# Mutations of an antibody Fv against collagen α1(XVI)

The surface that the binder covered on human collagen alpha-1(XVI) (COL16A1) consisted of β-strands and their bordering loops, which presented a mixture of aromatic, polar and charged side chains. All structures described here were computed, and the binding outcomes were predictions drawn from them rather than measurements.

Target sequence: GFNLIHRLSLMKTSAIKKIRNPKGPLILRLGAAPVTQPTRRVFPRGLPEEFALVLTLLLKKHTHQKTWYLFQVTDANGYPQISLEVNSQERSLELRAQGQDGDFVSCIFPVPQLFDLRWHKLMLSVAGRVASVHVDCSSASSQPLGPRRPMRPVGHVFLGLDAEQGKPVSFDLQQVHIYCDP

Starting Fv: VH: QVQLVESGGGLVKPGGSLRLSCAASGFEFSSYWMHWIRQAPGKGLEWVSYILQHNAWTHYADSVKGRFTISRDNAKSSLYLQMNSLRAEDTAVYYCARTFSGKYPFDYWGQGTLVTVSS VL: DIQMTQSPSSLSASVGDRVTITCQASQDISNYLNWYQQKPGKAPKLLISAASNLHTGVPSRFSGSGSGTDFTFTISGLQPEDIATYYCQQYDDLPYTFGGGTKVEIK

Predicted starting complex, target first:
């Protein structure tokens, strides 16, 4: 798997506060600096077509007024290859990926439980023509996903990017991983 | 074959109201941000308003704030612009257009509908 | 508001000529700049996004470059069907703003 705390250099970014947690993993407080790295550094052969993205995160009150990319991979010109967008007004996640015919394919997942100002484990699985979301111990919410263009090792990976302003989004993180076998 | 088709333009007196519609087809309408852009006859382009995937998140150019209301009906794949307290300077061709989200280009435009505000 | 100064306001060139249009932003907009083509009586059509990204289906004679405040749009071999008004547009910050346009005509 891919430990994105390491591959996005989060421990080496001085503007990101590291908060000791005596009862669990270290807390990374995001929002003070952009979290981005070239895709080739994070995923040298591109993001796998089938994967699980796992985060342990805490959304803050301020993010409840934002639409933002929890995770995005762009091409060299900043055009999106894949995006996982938090829509705070609807309390949902939207997954969008480039489709085989040039337009985007998408799925929407209601996740109102993420917005209670508590820690949650979020898992997004993308396998074949299906995408699924788990929050904590809940049953999976699954949606059909149209045929996708292969991911390319170009552009940049972003974690926590405001969709309107293009600025870092504040949230706390303990875990972020990509597994190749969802 | 993305299509955006505006309607509802016409002649209206100053102070009047008009409601524009934009019918969308050929794409997942509910996933896209939608915009209105206008062009006064013989003039350049002016961004008017946008709405995110849902009706709660809107923004307006200062010239129309308080007078125009953008809205959408995702079940009908339709975008609307309610225009109140119309002024002569609102005379323009009104285009609807889409973007992926906030920092992306207008990749498809409708053909426009003419609004004329005149006594 | 971010002001977009586009030059020239009009030009005439011969078929096959190289045409260059410039656009200057009143502040740094990174690469958040698009180019549109508008033919008379028609809606604008996206040609270039992110300063240099050629939109799908757009002929390769169209190109763009620049970042920050200074941007250039080029038609490398002008064709009769390229008669149009061309607009730059910034999308870095609200309100989104357009250049004044460049009307391109054939001699």
């Amino acid at each position: 798997g891919f430990n994105l705390i390491h591959r996005l250099s989060l421990m080496k970014t001085s503007a990101i506060k590291k908060i000791r947690n005596p009862k669990g993993p270290l807390i990374l407080r995001l929002g003070a600096a952009p979290v981005t790295q070239p895709t080739r550094r994070v995923f040298p052969r591109g993001l796998p077509e089938e994967f699980a993205l796992v985060l342990t995160l805490l959304l803050k009150k301020h993010t409840h007024q934002k639409t933002w990319y929890l995770f995005q991979v762009t091409d060299a010109n900043g055009y999106p290859q894949i995006s996982l967008e938090v829509n705070s007004q609807e309390r949902s996640l939207e997954l969008r990926a480039q489709g085989q015919d040039g337009d985007f394919v998408s799925c929407i997942f209601p996740v109102p439980q993420l917005f209670d100002l508590r820690w949650h484990k979020l898992m997004l699985s993308v396998a074949g023509r299906v995408a699924s979301v788990h929050v904590d111990c809940s049953s999976a919410s699954s949606q059909p996903l149209g045929p996708r263009r292969p991911m390319r090792p170009v552009g940049h990976v972003f974690l926590g990017l405001d969709a309107e302003q293009g600025k870092p989004v504040s949230f706390d993180l303990q875990q972020v991983h990509i597994y190749c076998d969802p | 074959q993305v299509q955006l088709v505006e309607s509802g333009g016409g002649l209206v007196k100053p102070g009047g109201s008009l409601r524009l519609s934009c019918a969308a087809s050929g794409f997942e309408f509910s996933s896209y941000w939608m915009h209105w852009i206008r062009q006064a006859p013989g003039k350049g382009l002016e961004w008017v308003s946008y709405i995110l995937q849902h009706n709660a998140w809107t923004h307006y150019a200062d010239s129309v704030k308080g007078r125009f209301t953008i809205s959408r009906d995702n079940a009908k794949s339709s975008l609307y612009l309610q225009m109140n307290s119309l002024r002569a300077e609102d005379t323009a061709v009104y285009y609807c257009a889409r973007t992926f989200s906030g920092k992306y280009p207008f990749d498809y435009w409708g053909q426009g509908t003419l609004v004329t505000v005149s006594s | 508001d971010i002001q977009m100064t586009q030059s020239p306001s009009s030009l005439s060139a011969s078929v096959g000529d190289r045409v260059t249009i410039t656009c200057q932003a009143s502040q740094d907009i990174s690469n958040y700049l698009n180019w549109y083509q508008q033919k008379p009586g028609k809606a604008p059509k996206l040609l270039i996004s992110a300063a240099s990204n050629l939109h799908t289906g757009v002929p390769s004679r169209f190109s763009g470059s620049g970042s920050g405040t200074d941007f250039t749009f080029t038609i490398s071999g002008l064709q009769p069907e390229d008669i149009a008004t061309y607009y730059c547009q910034q999308y870095d910050d609200l309100p989104y703003t357009f250049g004044g346009g460049t009307k391109v005509e054939i001699k």

Binder residues are labelled HC (heavy chain) or LC (light chain) and numbered sequentially along each chain, not by an antibody scheme. Each variant was made from, and compared with, the incumbent, the best design up to that point.

## Glutamate in place of HC His54

HC His54, in CDR-H2, hydrogen-bonded to target Asn87 and lay against target Glu90. With glutamate in its place, predicted binding went down sharply, and the starting design was kept. No reliable pose emerged, but repulsion between the new carboxylate and target Glu90 was a plausible cause.

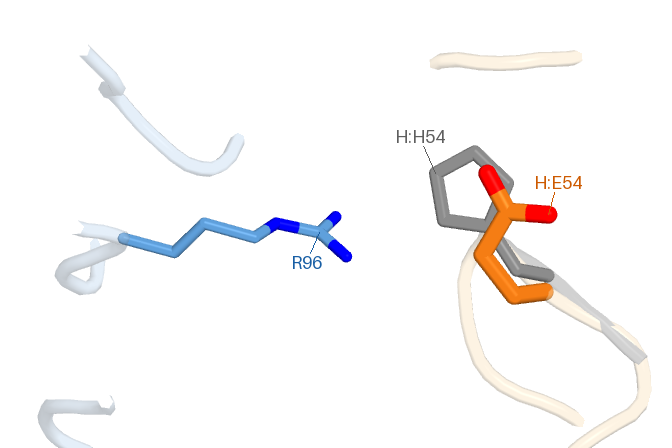
Glutamate (orange) in place of HC His54 (gray), with target Arg96 (blue) and the old binder superposed on the new pose. Each close-up shows one of several predicted models, with close polar atoms joined by dashes; the text goes by what most predictions agree on, which may be fewer bonds.

## Alanine in place of HC Ser31 and histidine in place of HC Tyr50

HC Ser31, in CDR-H1, hydrogen-bonded to target Glu94 and Ser106 and, through its backbone, to target Arg96. HC Tyr50, in CDR-H2, hydrogen-bonded to target Glu164. Introduced together, alanine and histidine were a major setback for modelled binding and were dropped. The complex could not be placed with confidence. Each mutation removed a hydrogen-bonding hydroxyl, so either might have been responsible.

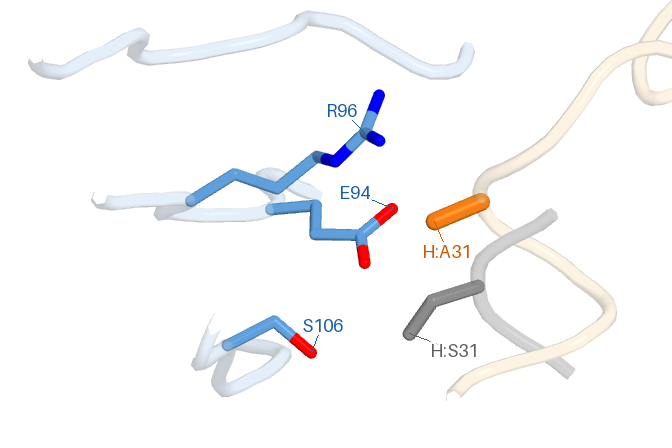
Alanine in place of HC Ser31, with target Glu94, Arg96 and Ser106.

## Alanine in place of HC Ser31 and tyrosine in place of HC Trp57

The same alanine was paired with tyrosine in place of HC Trp57, a CDR-H2 residue that rested on target Gln65, Lys66 and Gln89 and hydrogen-bonded to the last. According to the model, the pair probably lowered affinity severely, and the incumbent stood. Without a dependable pose, the cost of the lost serine hydroxyl could not be separated from that of the smaller ring.

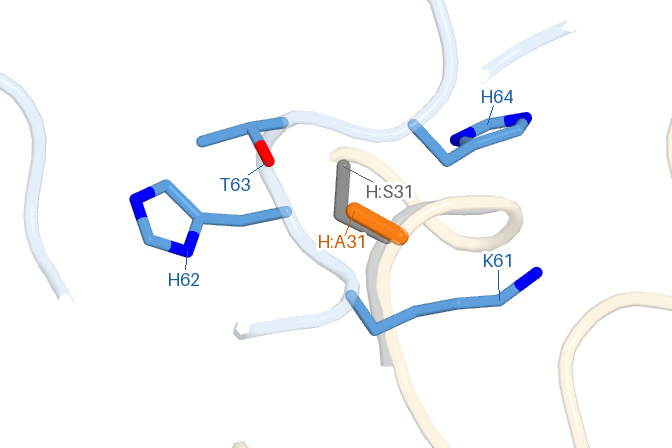
Alanine in place of HC Ser31, with target Lys61, His62, Thr63 and His64 and the old binder superposed on the new pose.

## Alanine in place of HC Ser31 and methionine in place of HC Phe100

Here the alanine accompanied methionine in place of HC Phe100, which sat in CDR-H3 among target Tyr69, Pro80, Arg96 and Phe104. Engagement was expected to be greatly impaired once the binder took on both, and neither was retained. The pose was again uncertain. Methionine may have filled the aromatic site poorly, although the alanine common to all three paired variants was also a suspect; it was never tested alone.

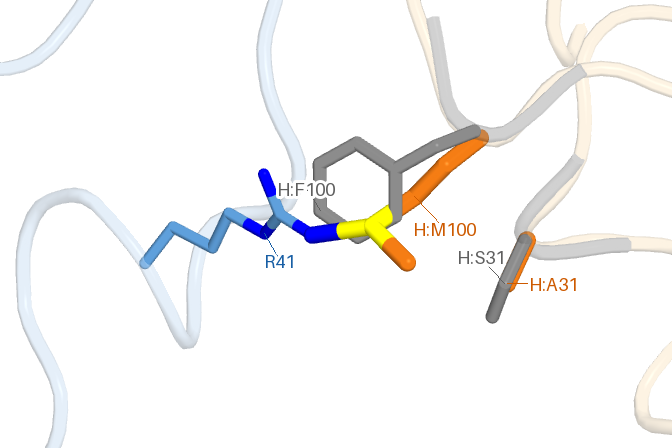
Methionine in place of HC Phe100 and alanine in place of HC Ser31, with target Arg41 and the old binder superposed on the new pose.

## Arginine in place of HC His54

This variant put arginine in place of HC His54, the neighbour of target Asn87 and Glu90. The predicted consequence was that binding improved, and the variant became the incumbent. Arginine gave up the bond to target Asn87 but formed salt bridges with target Glu90 and Glu94, while HC Lys103 gained contact with target Gly166. Taken with the opposite result for glutamate, this suggested that the acidic patch favoured a positive partner.

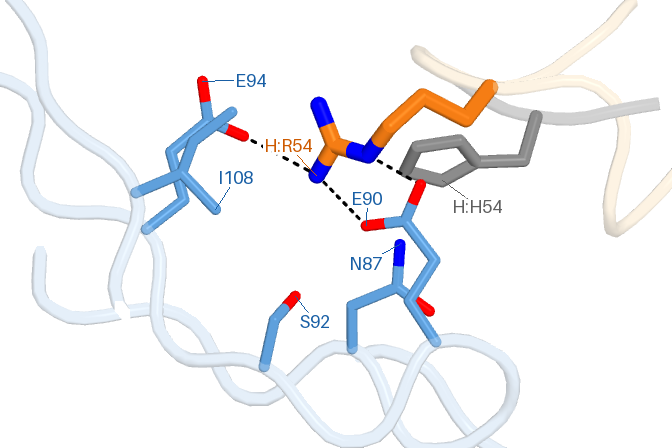
Arginine in place of HC His54, with target Asn87, Glu90, Ser92, Glu94 and Ile108.

## Glutamate in place of LC Ser49

LC Ser49 was a framework residue with no persistent contact with the target. In this binder, glutamate there greatly reduced computed binding and was discarded. The model settled on no trustworthy pose, and the contacts did not explain the loss.

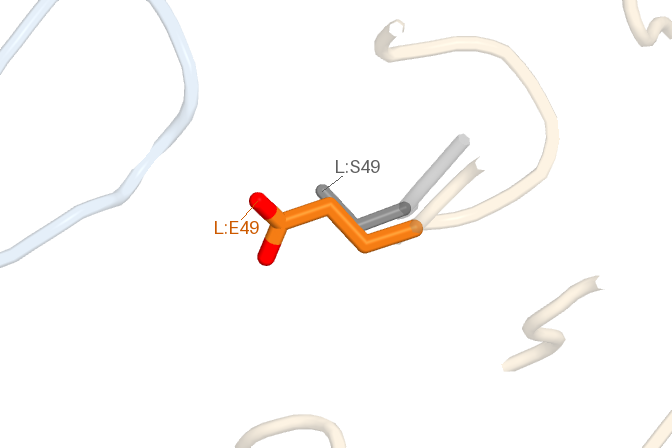
Glutamate in place of LC Ser49, with no target residue near enough to be drawn.

## Glutamine in place of HC Trp57

In the incumbent, HC Trp57 leaned on target Gln65 and Gln89. With glutamine in its place, predicted binding went up, and the mutation was carried forward. The glutamine only grazed target Gln65, Thr67, Gln89 and Glu164. Elsewhere, HC Tyr32 gained contact with target Phe104, and HC Ala56 lost contact with target Gln89. A smaller amide may have suited these polar surroundings better than an indole, though such faint contacts did not establish a reason.

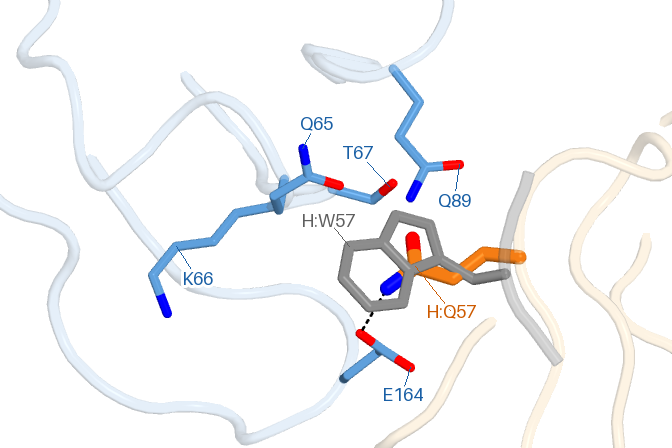
Glutamine in place of HC Trp57, with target Gln65, Lys66, Thr67, Gln89 and Glu164.

## Arginine in place of HC Glu28

HC Glu28, in CDR-H1, hydrogen-bonded through its backbone to target Asp103. Introduced at this position, arginine was an improvement for modelled binding and joined the incumbent. It kept the backbone bond, formed salt bridges with target Asp101 and Asp103, and hydrogen-bonded to the backbone of target Phe104. The charge reversal probably turned repulsion from this acidic loop into attraction.

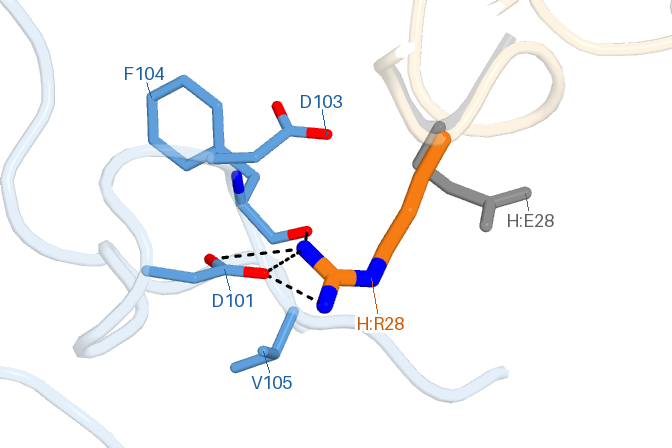
Arginine in place of HC Glu28, with target Asp101, Asp103, Phe104 and Val105.

## Serine in place of HC Tyr104

HC Tyr104, in CDR-H3, hydrogen-bonded to target Gln72 and lay against target Pro80. By the model's estimate, serine there probably lowered affinity, so tyrosine stayed. The serine made no lasting contact, presumably being too short to reach. Although some contacts appeared elsewhere, HC Phe100 parted from target Tyr69 and HC Arg28 lost its salt bridge to target Asp103, suggesting that the ring also helped to seat the binder.

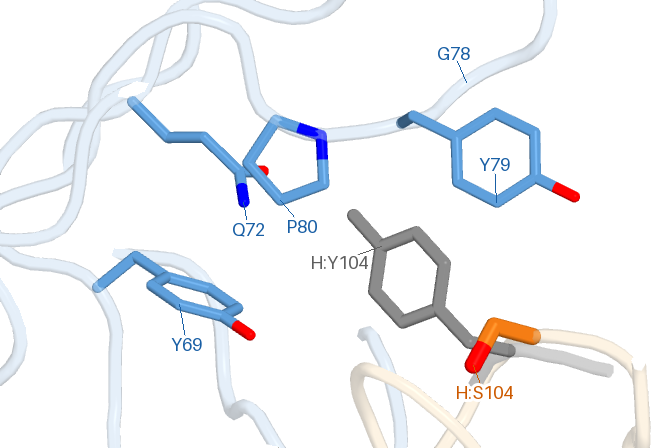
Serine in place of HC Tyr104, with target Tyr69, Gln72, Gly78, Tyr79 and Pro80.

## Lysine in place of HC Tyr50

HC Tyr50 still hydrogen-bonded to target Glu164. When the binder took on lysine there, its engagement was predicted to be severely impaired, and the variant was set aside. Lysine did form a salt bridge with target Glu164, but among other shifts HC Arg28 lost its bridges to target Asp101 and Asp103. The aromatic ring may have supported the binding geometry in a way that a local charge pair could not replace.

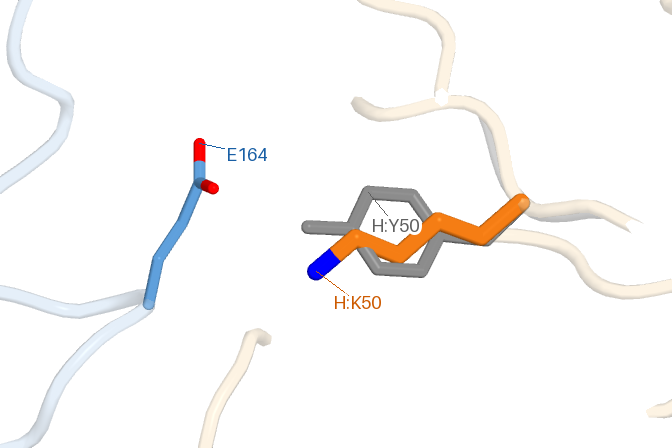
Lysine in place of HC Tyr50, with target Glu164.

## Threonine in place of HC His59

HC His59, in CDR-H2, made only marginal contact with target Glu164. The computed consequence of threonine was that binding held about level, leaving the incumbent unchanged. Threonine likewise only brushed that glutamate, which probably accounted for the tie, despite new hydrogen bonds from HC Asn55 to target Asn87 and Glu90.

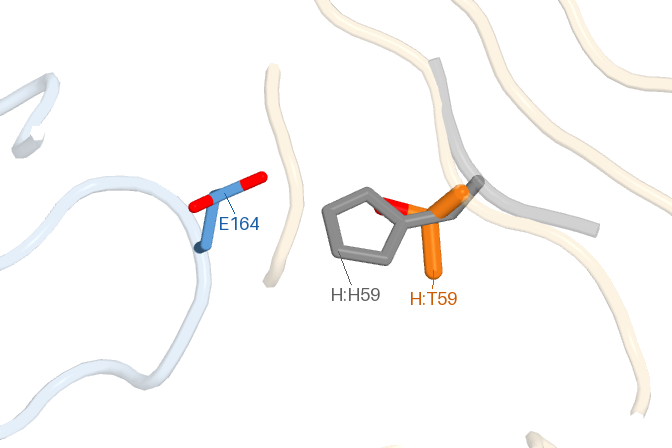
Threonine in place of HC His59, with target Glu164.

## Arginine in place of HC His59

The same histidine, at the fringe of target Glu164, was next exchanged for arginine. In this binder, the mutation boosted predicted binding slightly and was adopted. Arginine formed a salt bridge with target Glu164, against which HC Tyr50 now also packed, and HC Arg54 met target Ile108. Its length and charge apparently supplied a pairing that neither histidine nor threonine had made.

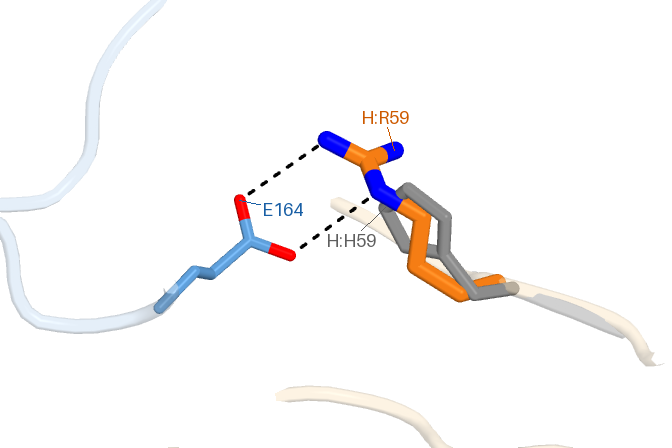
Arginine in place of HC His59, with target Glu164.

## Alanine in place of HC Lys103

HC Lys103, in CDR-H3, ran along target Gln165 and Gly166 and hydrogen-bonded to the backbone of the former. With alanine in its place, modelled binding went down, and lysine was retained. The alanine backbone and HC Ser101 bonded to target Ala163 instead, which seemingly did not compensate for the long side chain's hold on this loop.

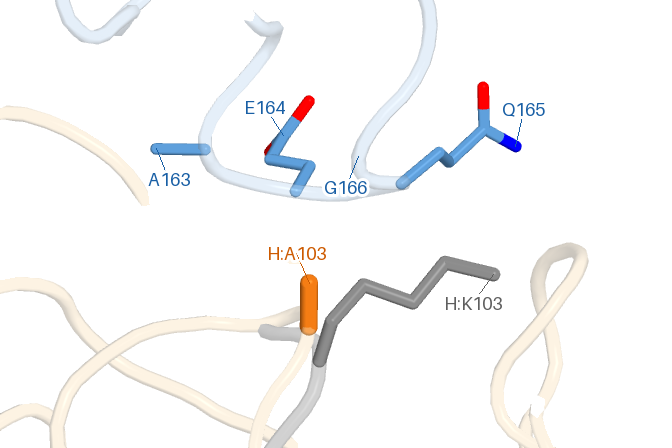
Alanine in place of HC Lys103, with target Ala163, Glu164, Gln165 and Gly166.

## Arginine in place of HC Tyr32

HC Tyr32, in CDR-H1, hydrogen-bonded to target Asp103 and touched target Phe104. Introduced here, arginine was a roughly neutral change for predicted binding and was not kept. It preserved the packing and formed a salt bridge with target Asp103, but HC Arg28 abandoned target Asp101 and Asp103 for target Ser106. The arginines appeared to compete for the same acidic loop.

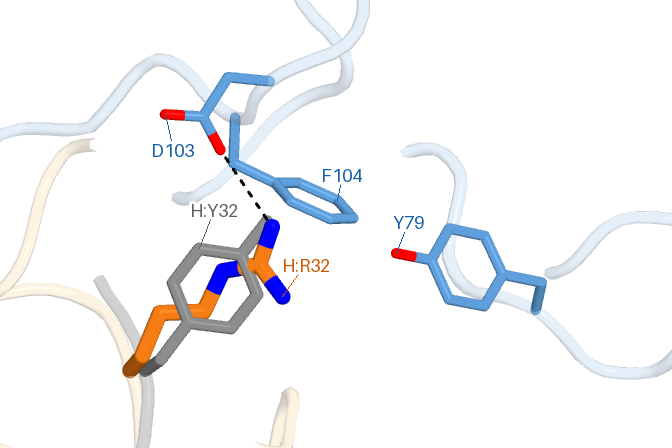
Arginine in place of HC Tyr32, with target Tyr79, Asp103 and Phe104.

## The resulting design and the target's preferences

The best design carried arginine in place of HC Glu28, HC His54 and HC His59, and glutamine in place of HC Trp57. It was predicted to bind far better than the start. In its confidently modelled interface, HC Gln57 hydrogen-bonded to target Thr67 and Glu164 and to the backbone of target Gln65.

Final Fv: VH: QVQLVESGGGLVKPGGSLRLSCAASGFRFSSYWMHWIRQAPGKGLEWVSYILQRNAQTRYADSVKGRFTISRDNAKSSLYLQMNSLRAEDTAVYYCARTFSGKYPFDYWGQGTLVTVSS VL: DIQMTQSPSSLSASVGDRVTITCQASQDISNYLNWYQQKPGKAPKLLISAASNLHTGVPSRFSGSGSGTDFTFTISGLQPEDIATYYCQQYDDLPYTFGGGTKVEIK

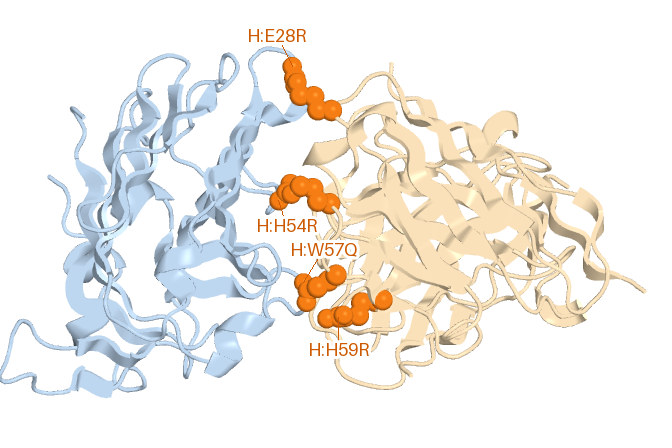
The whole final complex, with the target pale blue, the binder pale orange and the side chains that differ from the start as orange spheres.

The heavy chain carried most of the interface, and the predictions favoured long, positive side chains facing the target's acidic groups: HC Arg28 at target Asp101 and Asp103, HC Arg54 at target Glu90 and Glu94, and, more modestly, HC Arg59 at target Glu164. They preferred the smaller, polar HC Gln57 to tryptophan, and favoured retaining the reach of HC Lys103 and the hydrogen-bonding aromatics HC Tyr50 and HC Tyr104. The small hydroxyl side chain of HC Ser31 and the ring of HC Phe100 also seemed worth keeping, although that evidence came only from paired mutations.

The predictions argued against glutamate in place of HC His54 or LC Ser49, and against adding positive charge indiscriminately. A new salt bridge brought no predicted gain when, as at HC Tyr32 and HC Tyr50, it came with the loss of existing ones.